The target is an EthD domain-containing protein from Bacillales, possibly a single domain of a longer protein.

Target sequence: MAKMVIMYEEPKDKEKFDEHYFNVHVPLGRNIPNIIKDSVHRVVGSQNTQLNLYLITILEFENMEKLQKAFASPEAKLAEEDGQNFFQYLEKPPIISIID

Starting binder: SRIRQQILEDLEELRAVASERNYPIQFRVLMLTQTLRDSDDSNEEALEILENQADFAEDAARGSSRRIRRIIRRIKRRARRLRQ

Modelled complex:
């Protein structure tokens, strides 16, 4: 089992970020091959961090090889390129972790 | 291997030289680094993934500085050498 965890801190413009992210970015991400499960979570509380966490996306894969193949795909490249369309609404870059 | 270590050093240089807000390049640094650390030279599929990721890094670097493009081309050459 392998997961990519993408954490966003509170955007400068929450409404425009949400509109683009959910209507455009999430559908592009769902085209990425090998995803077993995808989920998007609103952060409702945090402790022991200076990060102002807002939203966490989790993409689950069968194993590390499937994750690596997925992010070497043209579909993943298109989803990544779409990031340019909502980065203007972010104060800080997303925090990305790969976990087993 | 010596080539793998050289690529890891190239990736660290790329991470430092590229803006932290250059998300496409920083993402390719993450994926290349993780794939190198998760595999060895006997894993043919991982080596193919490394080359593919290096190609995407080159595409992401269009319009980037000459230094960034040079580091990426070096990574690509070394990734090909791993398969030989």
């Amino acid at each position: 089992m392998a997961k990519m965890v993408i954490m966003y801190e509170e955007p400068k413009d929450k409404e425009k970020f949400d509109e683009h992210y959910f209507n455009v970015h999430v559908p592009l991400g769902r085209n990425i091959p090998n995803i077993i499960k995808d989920s998007v979570h609103r952060v409702v509380g945090s402790q022991n961090t200076q990060l102002n966490l807002y939203l966490i996306t989790i993409l689950e894969f069968e194993n590390m090889e499937k994750l690596q193949k997925a992010f070497a795909s043209p579909e993943a490249k298109l989803a990544e390129e779409d990031g340019q369309n909502f980065f203007q609404y972010l104060e800080k870059p997303p925090i990305i972790s790969i976990i087993d | 291997s010596r080539i793998r270590q050289q690529i890891l050093e190239d990736l660290e240089e790329l991470r430092a030289v590229a803006s932290e807000r250059n998300y496409p390049i920083q993402f390719r640094v993450l994926m290349l680094t993780q794939t190198l650390r998760d595999s060895d030279d006997s894993n043919e599929e991982a080596l193919e993934i490394l080359e593919n990721q290096a190609d995407f890094a080159e595409d992401a670097a269009r319009g980037s500085s000459r230094r960034i493009r040079r580091i990426i081309r070096r990574i690509k050459r070394r990734a090909r050498r791993l398969r030989q």

The target's site combines helix residues, including M64, Q68, F71, A72, K77, E80 and F87, with strand residues M4, I96 and I98 and loop residue P93. The binder meets it mainly through helices 2 and 3. Each step edits the incumbent, the best binder so far, and is compared with it. All structures and binding outcomes here are predicted from modeled complexes, not measured.

## Step 1

Q: With P to G at position 24, Q to L at 34 and T to V at 35, does the binder hold on any differently?

A: Yes, it is predicted to hold better, and becomes the incumbent. In helix 2, L34 trades a hydrogen bond to target Q68 for packing against target M64 and Q68, still touching I98. V35 keeps its contact with target Q68, while G24 only grazes the target. Leucine plausibly suits its greasy neighbors, though no edit is isolated.

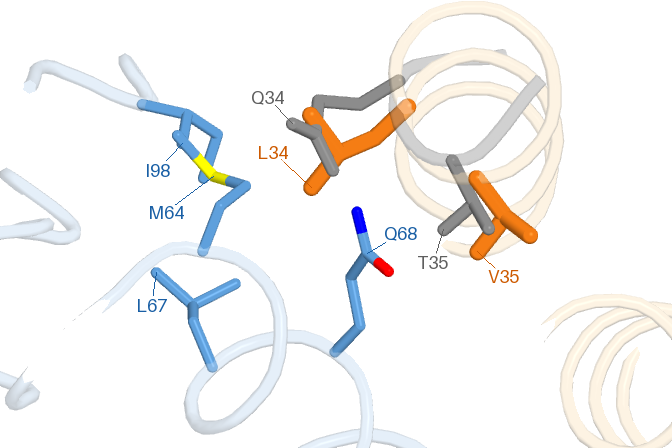
Q to L at 34 and T to V at 35 near target M64, Q68 and I98, with old side chains gray, new ones orange and target residues blue. These views use one predicted model apiece and draw its polar contacts as dashes; a bond that most other predictions lack is treated as absent in the text.

## Step 2

Q: Do E to R at position 45 and F to W at 56 make the binder less effective?

A: Yes, predicted binding weakens. In helix 3, R45 replaces a salt bridge to target K69 with neighboring positive charges, a likely cost. W56 keeps the old ring's contacts with target A72 and K77 and adds S73.

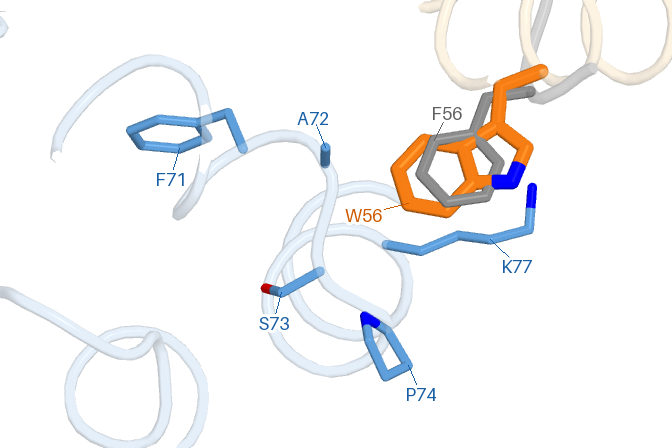
F to W at 56 beside target A72, S73 and K77.

## Step 3

Q: In which direction does L to E at position 30 push binding?

A: Sharply downward, in the prediction. Binder L30 rests on target I96 and I98, whereas E30 finds no steady contact. These nonpolar strand residues offer a charge no partner, which probably explains the loss.

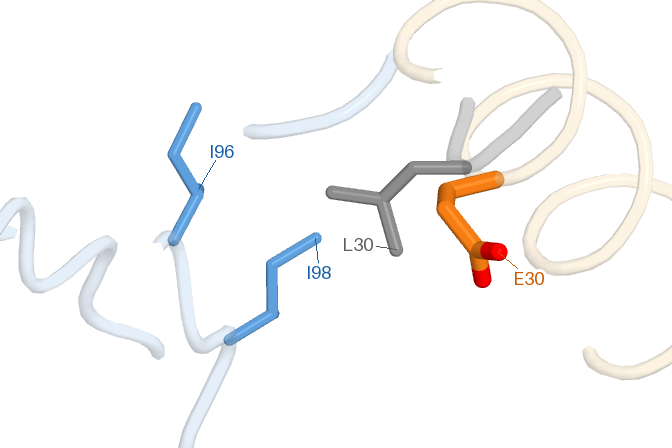
L to E at 30 beside target I96 and I98.

## Step 4

Q: If we swap in E to H at position 20 and Y to E at 23, does the hold change?

A: Yes, the predicted hold loosens. H20, in a loop, gains packing on target P93, and E23 keeps the tyrosine's contacts with target F87 and P93, adding P94. Glutamate may suit these nonpolar rings poorly, and binder R21 loses its hydrogen bond to the backbone of target E91.

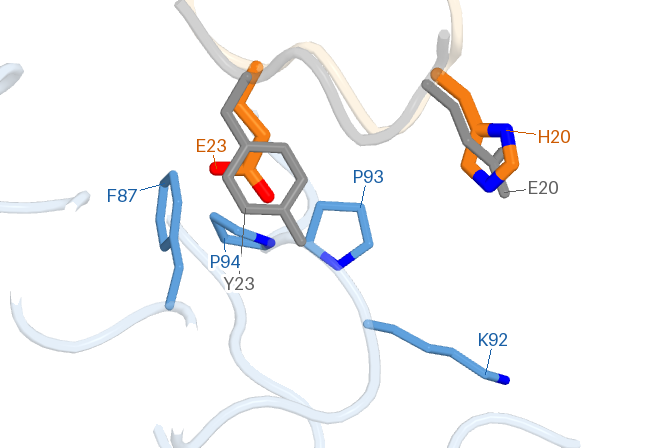
Y to E at 23 and E to H at 20 near target F87, P93 and P94.

## Step 5

Q: Do Y to A at position 23, I to V at 49 and N to D at 52 reduce effectiveness?

A: Yes, weaker binding is expected. A23 leaves target F87 and only brushes P93, while D52 loses asparagine's hydrogen bond to the backbone of target A72. The smaller V49 still touches target Q68 and K69. Any of the three could contribute.

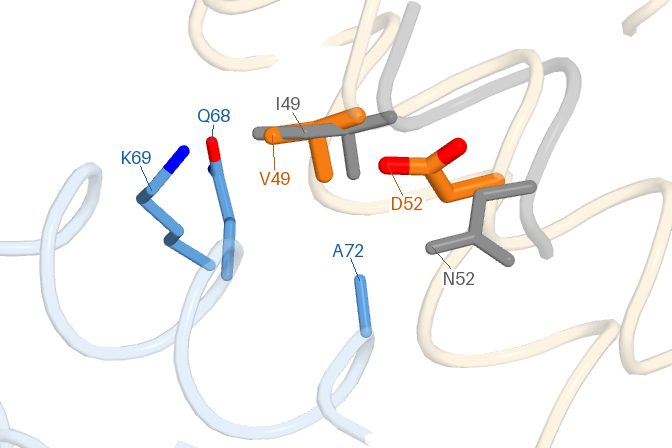
I to V at 49 and N to D at 52 near target Q68, K69 and A72.

## Step 6

Q: Which way do E to W at position 45 and I to E at 49 move binding?

A: Far downward, by prediction, with no reliable placement of the binder. The edits remove both the salt bridge to target K69 and isoleucine's packing on target Q68 and K69, which may unseat helix 3.

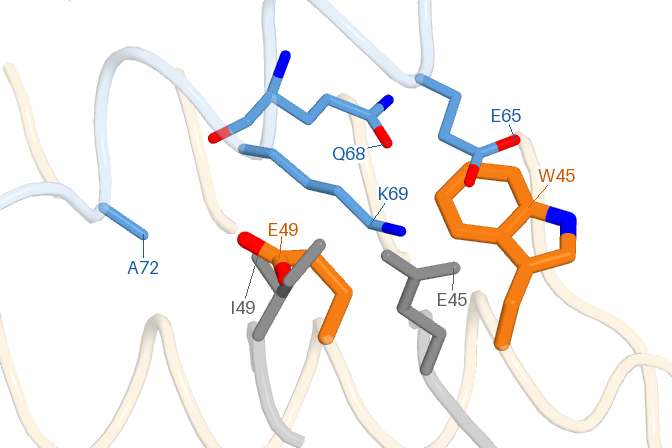
E to W at 45 and I to E at 49 near target E65, Q68 and K69.

## Step 7

Q: With R to Y at position 28, does the binder grip any differently?

A: Yes, its predicted grip improves, making it the incumbent. Arginine forms a salt bridge with target E80 and a hydrogen bond to the backbone of target F71. Tyrosine gives up both and lies against E80, while binder M31 gains contacts with target M4 and I98. Closer packing apparently outweighs the polar bonds.

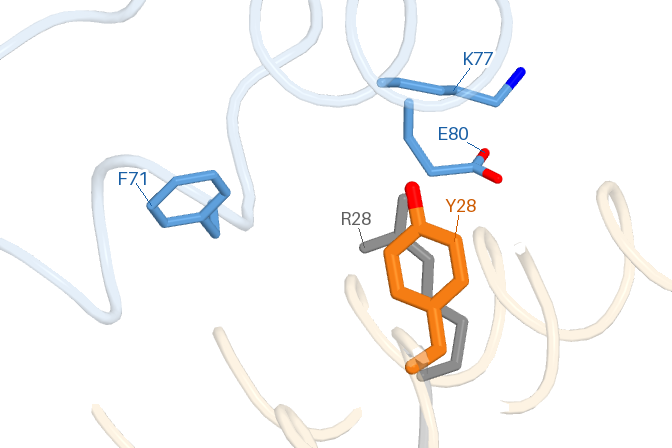
R to Y at 28 near target F71, K77 and E80.

## Step 8

Q: Do L to Q at position 30, V to I at 35 and F to W at 56 make the binder less effective?

A: Yes, predicted binding falls steeply, and the model finds no dependable pose. Putting polar glutamine where leucine covers target I96 and I98 echoes step 3, though the larger side chains at 35 and 56 may share the blame.

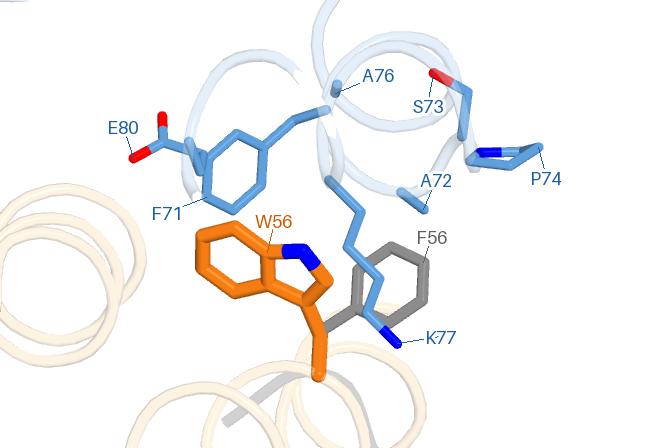
F to W at 56 near target A72, S73 and K77.

## Step 9

Q: In which direction do Y to R at position 23 and F to Q at 27 push binding?

A: Strongly downward in the model, leaving the pose uncertain. In the incumbent, F27 nestles among target M4, F71, E80 and I96, and Y23 covers target F87 and P93. Polar replacements probably cannot fill this largely hydrophobic surface.

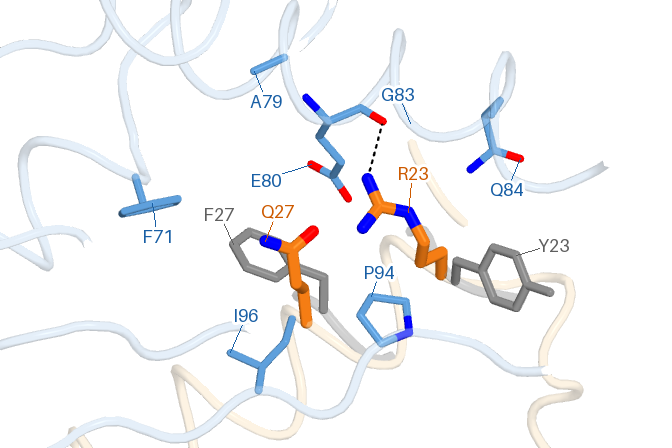
Y to R at 23 and F to Q at 27 near target F71, E80, P94 and I96.

## Step 10

Q: If we swap in L to I at position 30 and F to H at 56, does the hold change?

A: Yes, it is predicted to be much weaker. I30 scarcely reaches target I96 and I98, suggesting that shape matters here as well as greasiness. The more polar H56 keeps target A72 and K77 but loses S73, so it may also contribute.

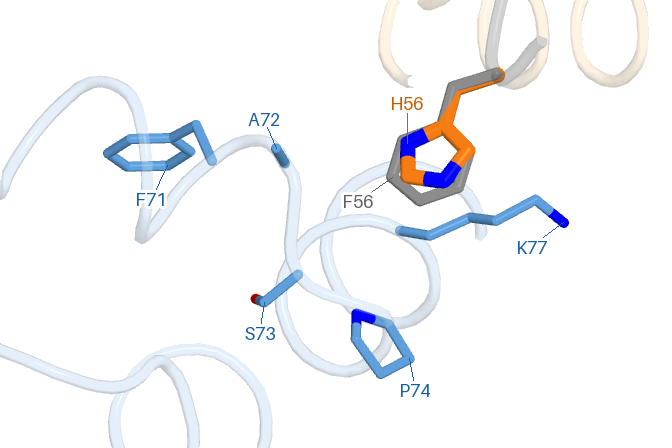
F to H at 56 beside target A72, S73 and K77.

## Step 11

Q: Do D to S at position 38 and Q to E at 53 impair the binder?

A: Yes, severely in the prediction, and no convincing pose emerges. Binder D38 touches target M64 and hydrogen-bonds to Q68, which serine may be too short to do. Binder Q53 hydrogen-bonds to the backbone of target F71, and glutamate would bring a charge there while lacking glutamine's donor group.

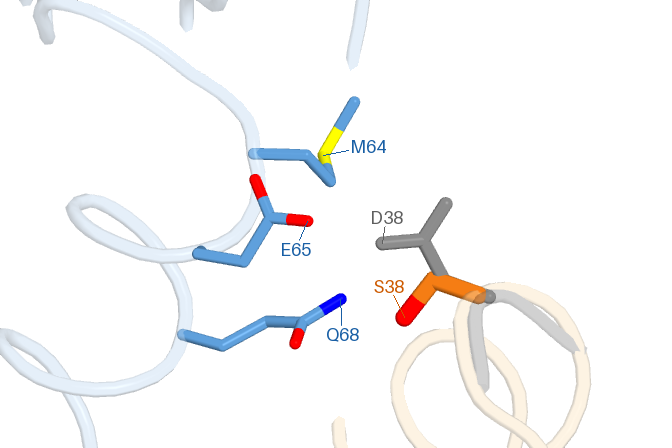
D to S at 38, with the variant laid onto the earlier design's pose, near target M64, E65 and Q68.

## Step 12

Q: Which way do Y to K at position 28 and L to K at 34 move binding?

A: Predicted binding drops a long way. K28 restores a salt bridge to target E80, but K34 keeps only target M64, losing Q68 and I98. Binder M31 also leaves target M4 and I98. The charge pair seems a poor exchange for this packing.

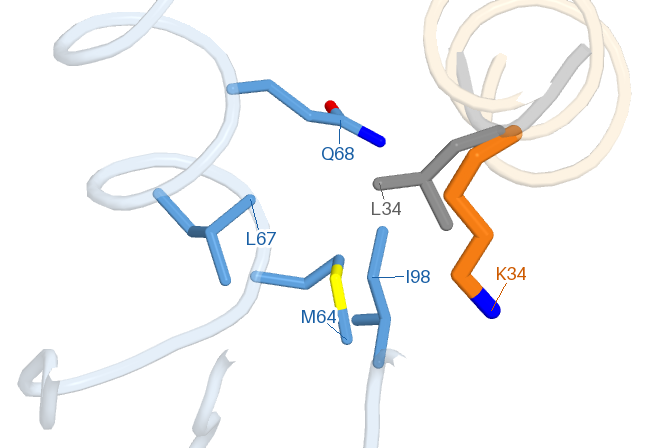
L to K at 34 near target M64, Q68 and I98.

## Step 13

Q: With L to M at position 32 and Q to L at 53, does the binder hold on differently?

A: Yes, it is expected to hold better, and takes over as incumbent. L53 drops the hydrogen bond to target F71's backbone but still sits against target A72, whose methyl group plausibly suits leucine. Position 32 has no steady target contact before or after. Contacts alone do not explain the gain.

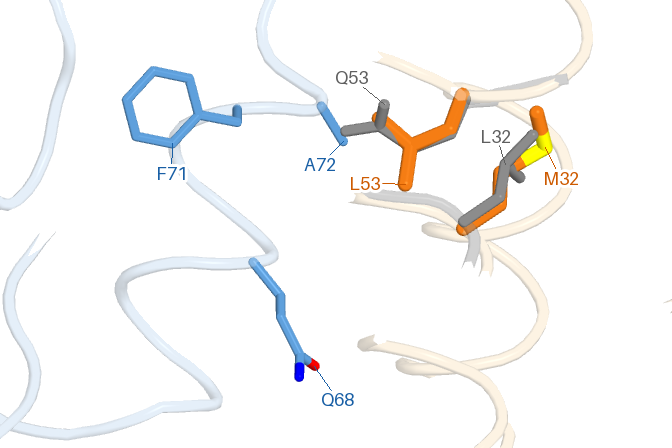
Q to L at 53 and L to M at 32, with target Q68, F71 and A72.

## Step 14

Q: Does D to T at position 38 make the binder less effective?

A: No, it is predicted to be about equally effective, so the incumbent stays. T38 loses contact with target M64 but keeps the hydrogen bond to Q68, suggesting that the negative charge is dispensable.

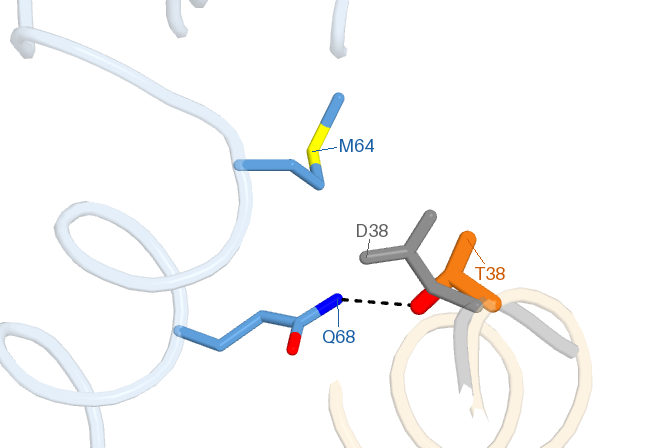
D to T at 38 beside target M64 and Q68.

## Step 15

Q: In which direction do Y to A at position 23 and N to D at 52 push binding?

A: Nowhere much, by prediction, and the incumbent remains. A23 gives up the ring's packing on target F87 and P93, while position 52 only skims target A72 either way. The loss in step 5 may therefore reflect its edit at 49, or the hydrogen bond that N52 makes in that earlier design.

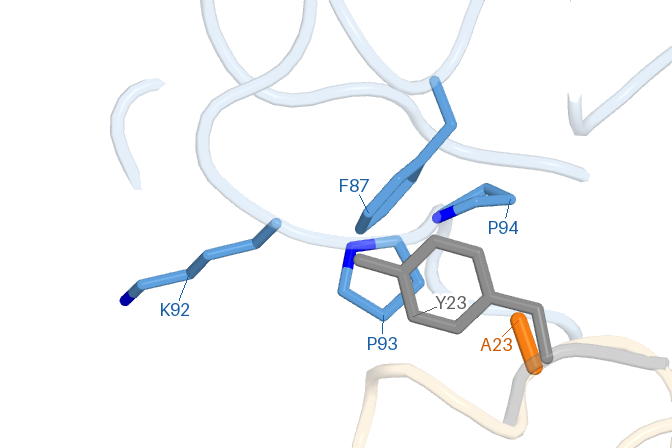
Y to A at 23 near target F87, P93 and P94.

## Step 16

Q: If we swap in Y to P at position 23 and V to F at 35, does the hold change?

A: Yes, the modeled hold weakens greatly. P23 only grazes target F87 and P93. F35 hardly meets target Q68, and binder L34, D38 and I49 all lose their contacts with it. The bulky ring may pry this region open, though proline could also disturb helix 2.

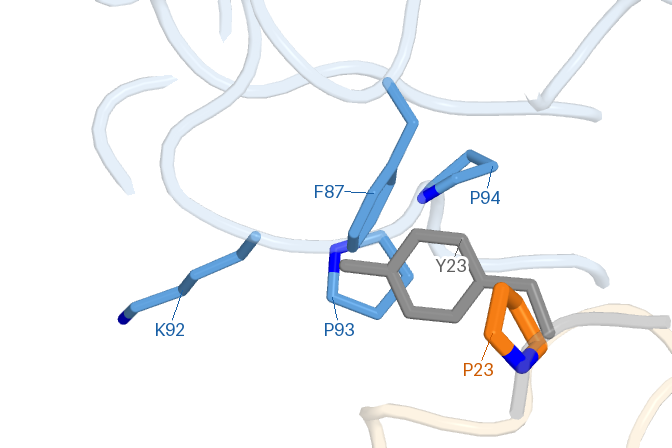
Y to P at 23 near target F87, P93 and P94.

## Step 17

Q: Do Y to D at position 23, L to Y at 53 and F to L at 56 reduce effectiveness?

A: Yes, predicted binding declines. Y53 adds packing on target Q68 and F71 and hydrogen bonds to the backbones of Q68 and A72. However, D23 leaves target F87 and P93, L56 loses target S73, and binder L30 and M31 slip off target I96 and F71, respectively. Those losses may outweigh the local gain.

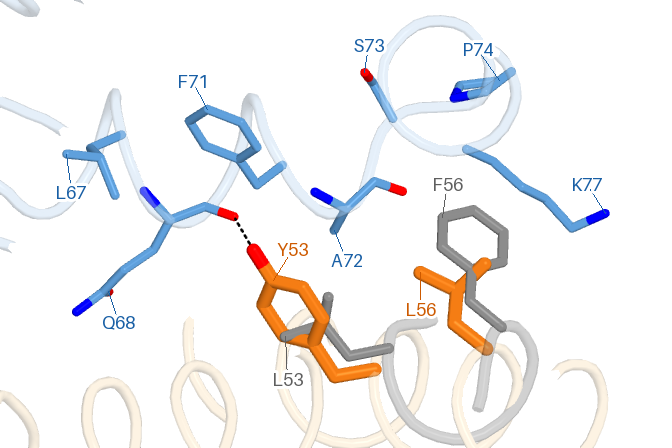
F to L at 56 and L to Y at 53 near target Q68, F71, A72 and K77.

## The final design

The best design is that of step 13, predicted to bind far better than the start, with a confidently modeled interface. It carries the edits of steps 1, 7 and 13.

Final sequence: SRIRQQILEDLEELRAVASERNYGIQFYVLMMTLVLRDSDDSNEEALEILENLADFAEDAARGSSRRIRRIIRRIKRRARRLRQ

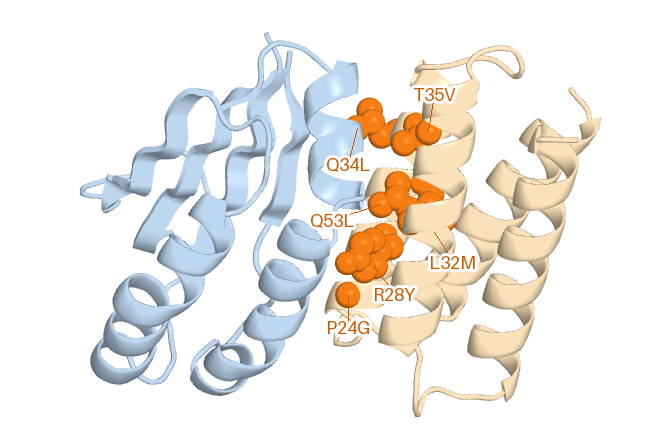
The final complex, with the target pale blue, the binder pale orange and side chains that differ from the start as orange spheres.

## What the target wants

The predictions favor a hydrophobic face on binder helix 2: F27 against target M4, F71 and I96, L30 against I96 and I98, and L34 against M64, Q68 and I98. Tyrosine beats arginine at 28. Beside target Q68, they favor a compact V35 and a hydrogen-bonding D or T at 38.

On binder helix 3, the favored arrangement has I49, L53 and F56 around target A72, with E45 and D59 paired to target K69 and K77. Apart from positions 28, 30 and 38, these preferences rest on combined edits or contacts alone.

The predictions argue against charged or polar side chains at binder positions 27 and 30, lysine at 34, a large ring at 35 and removing the acid at 45. Position 23 can tolerate alanine, but every variant with a charge or proline there fares worse, always alongside other edits.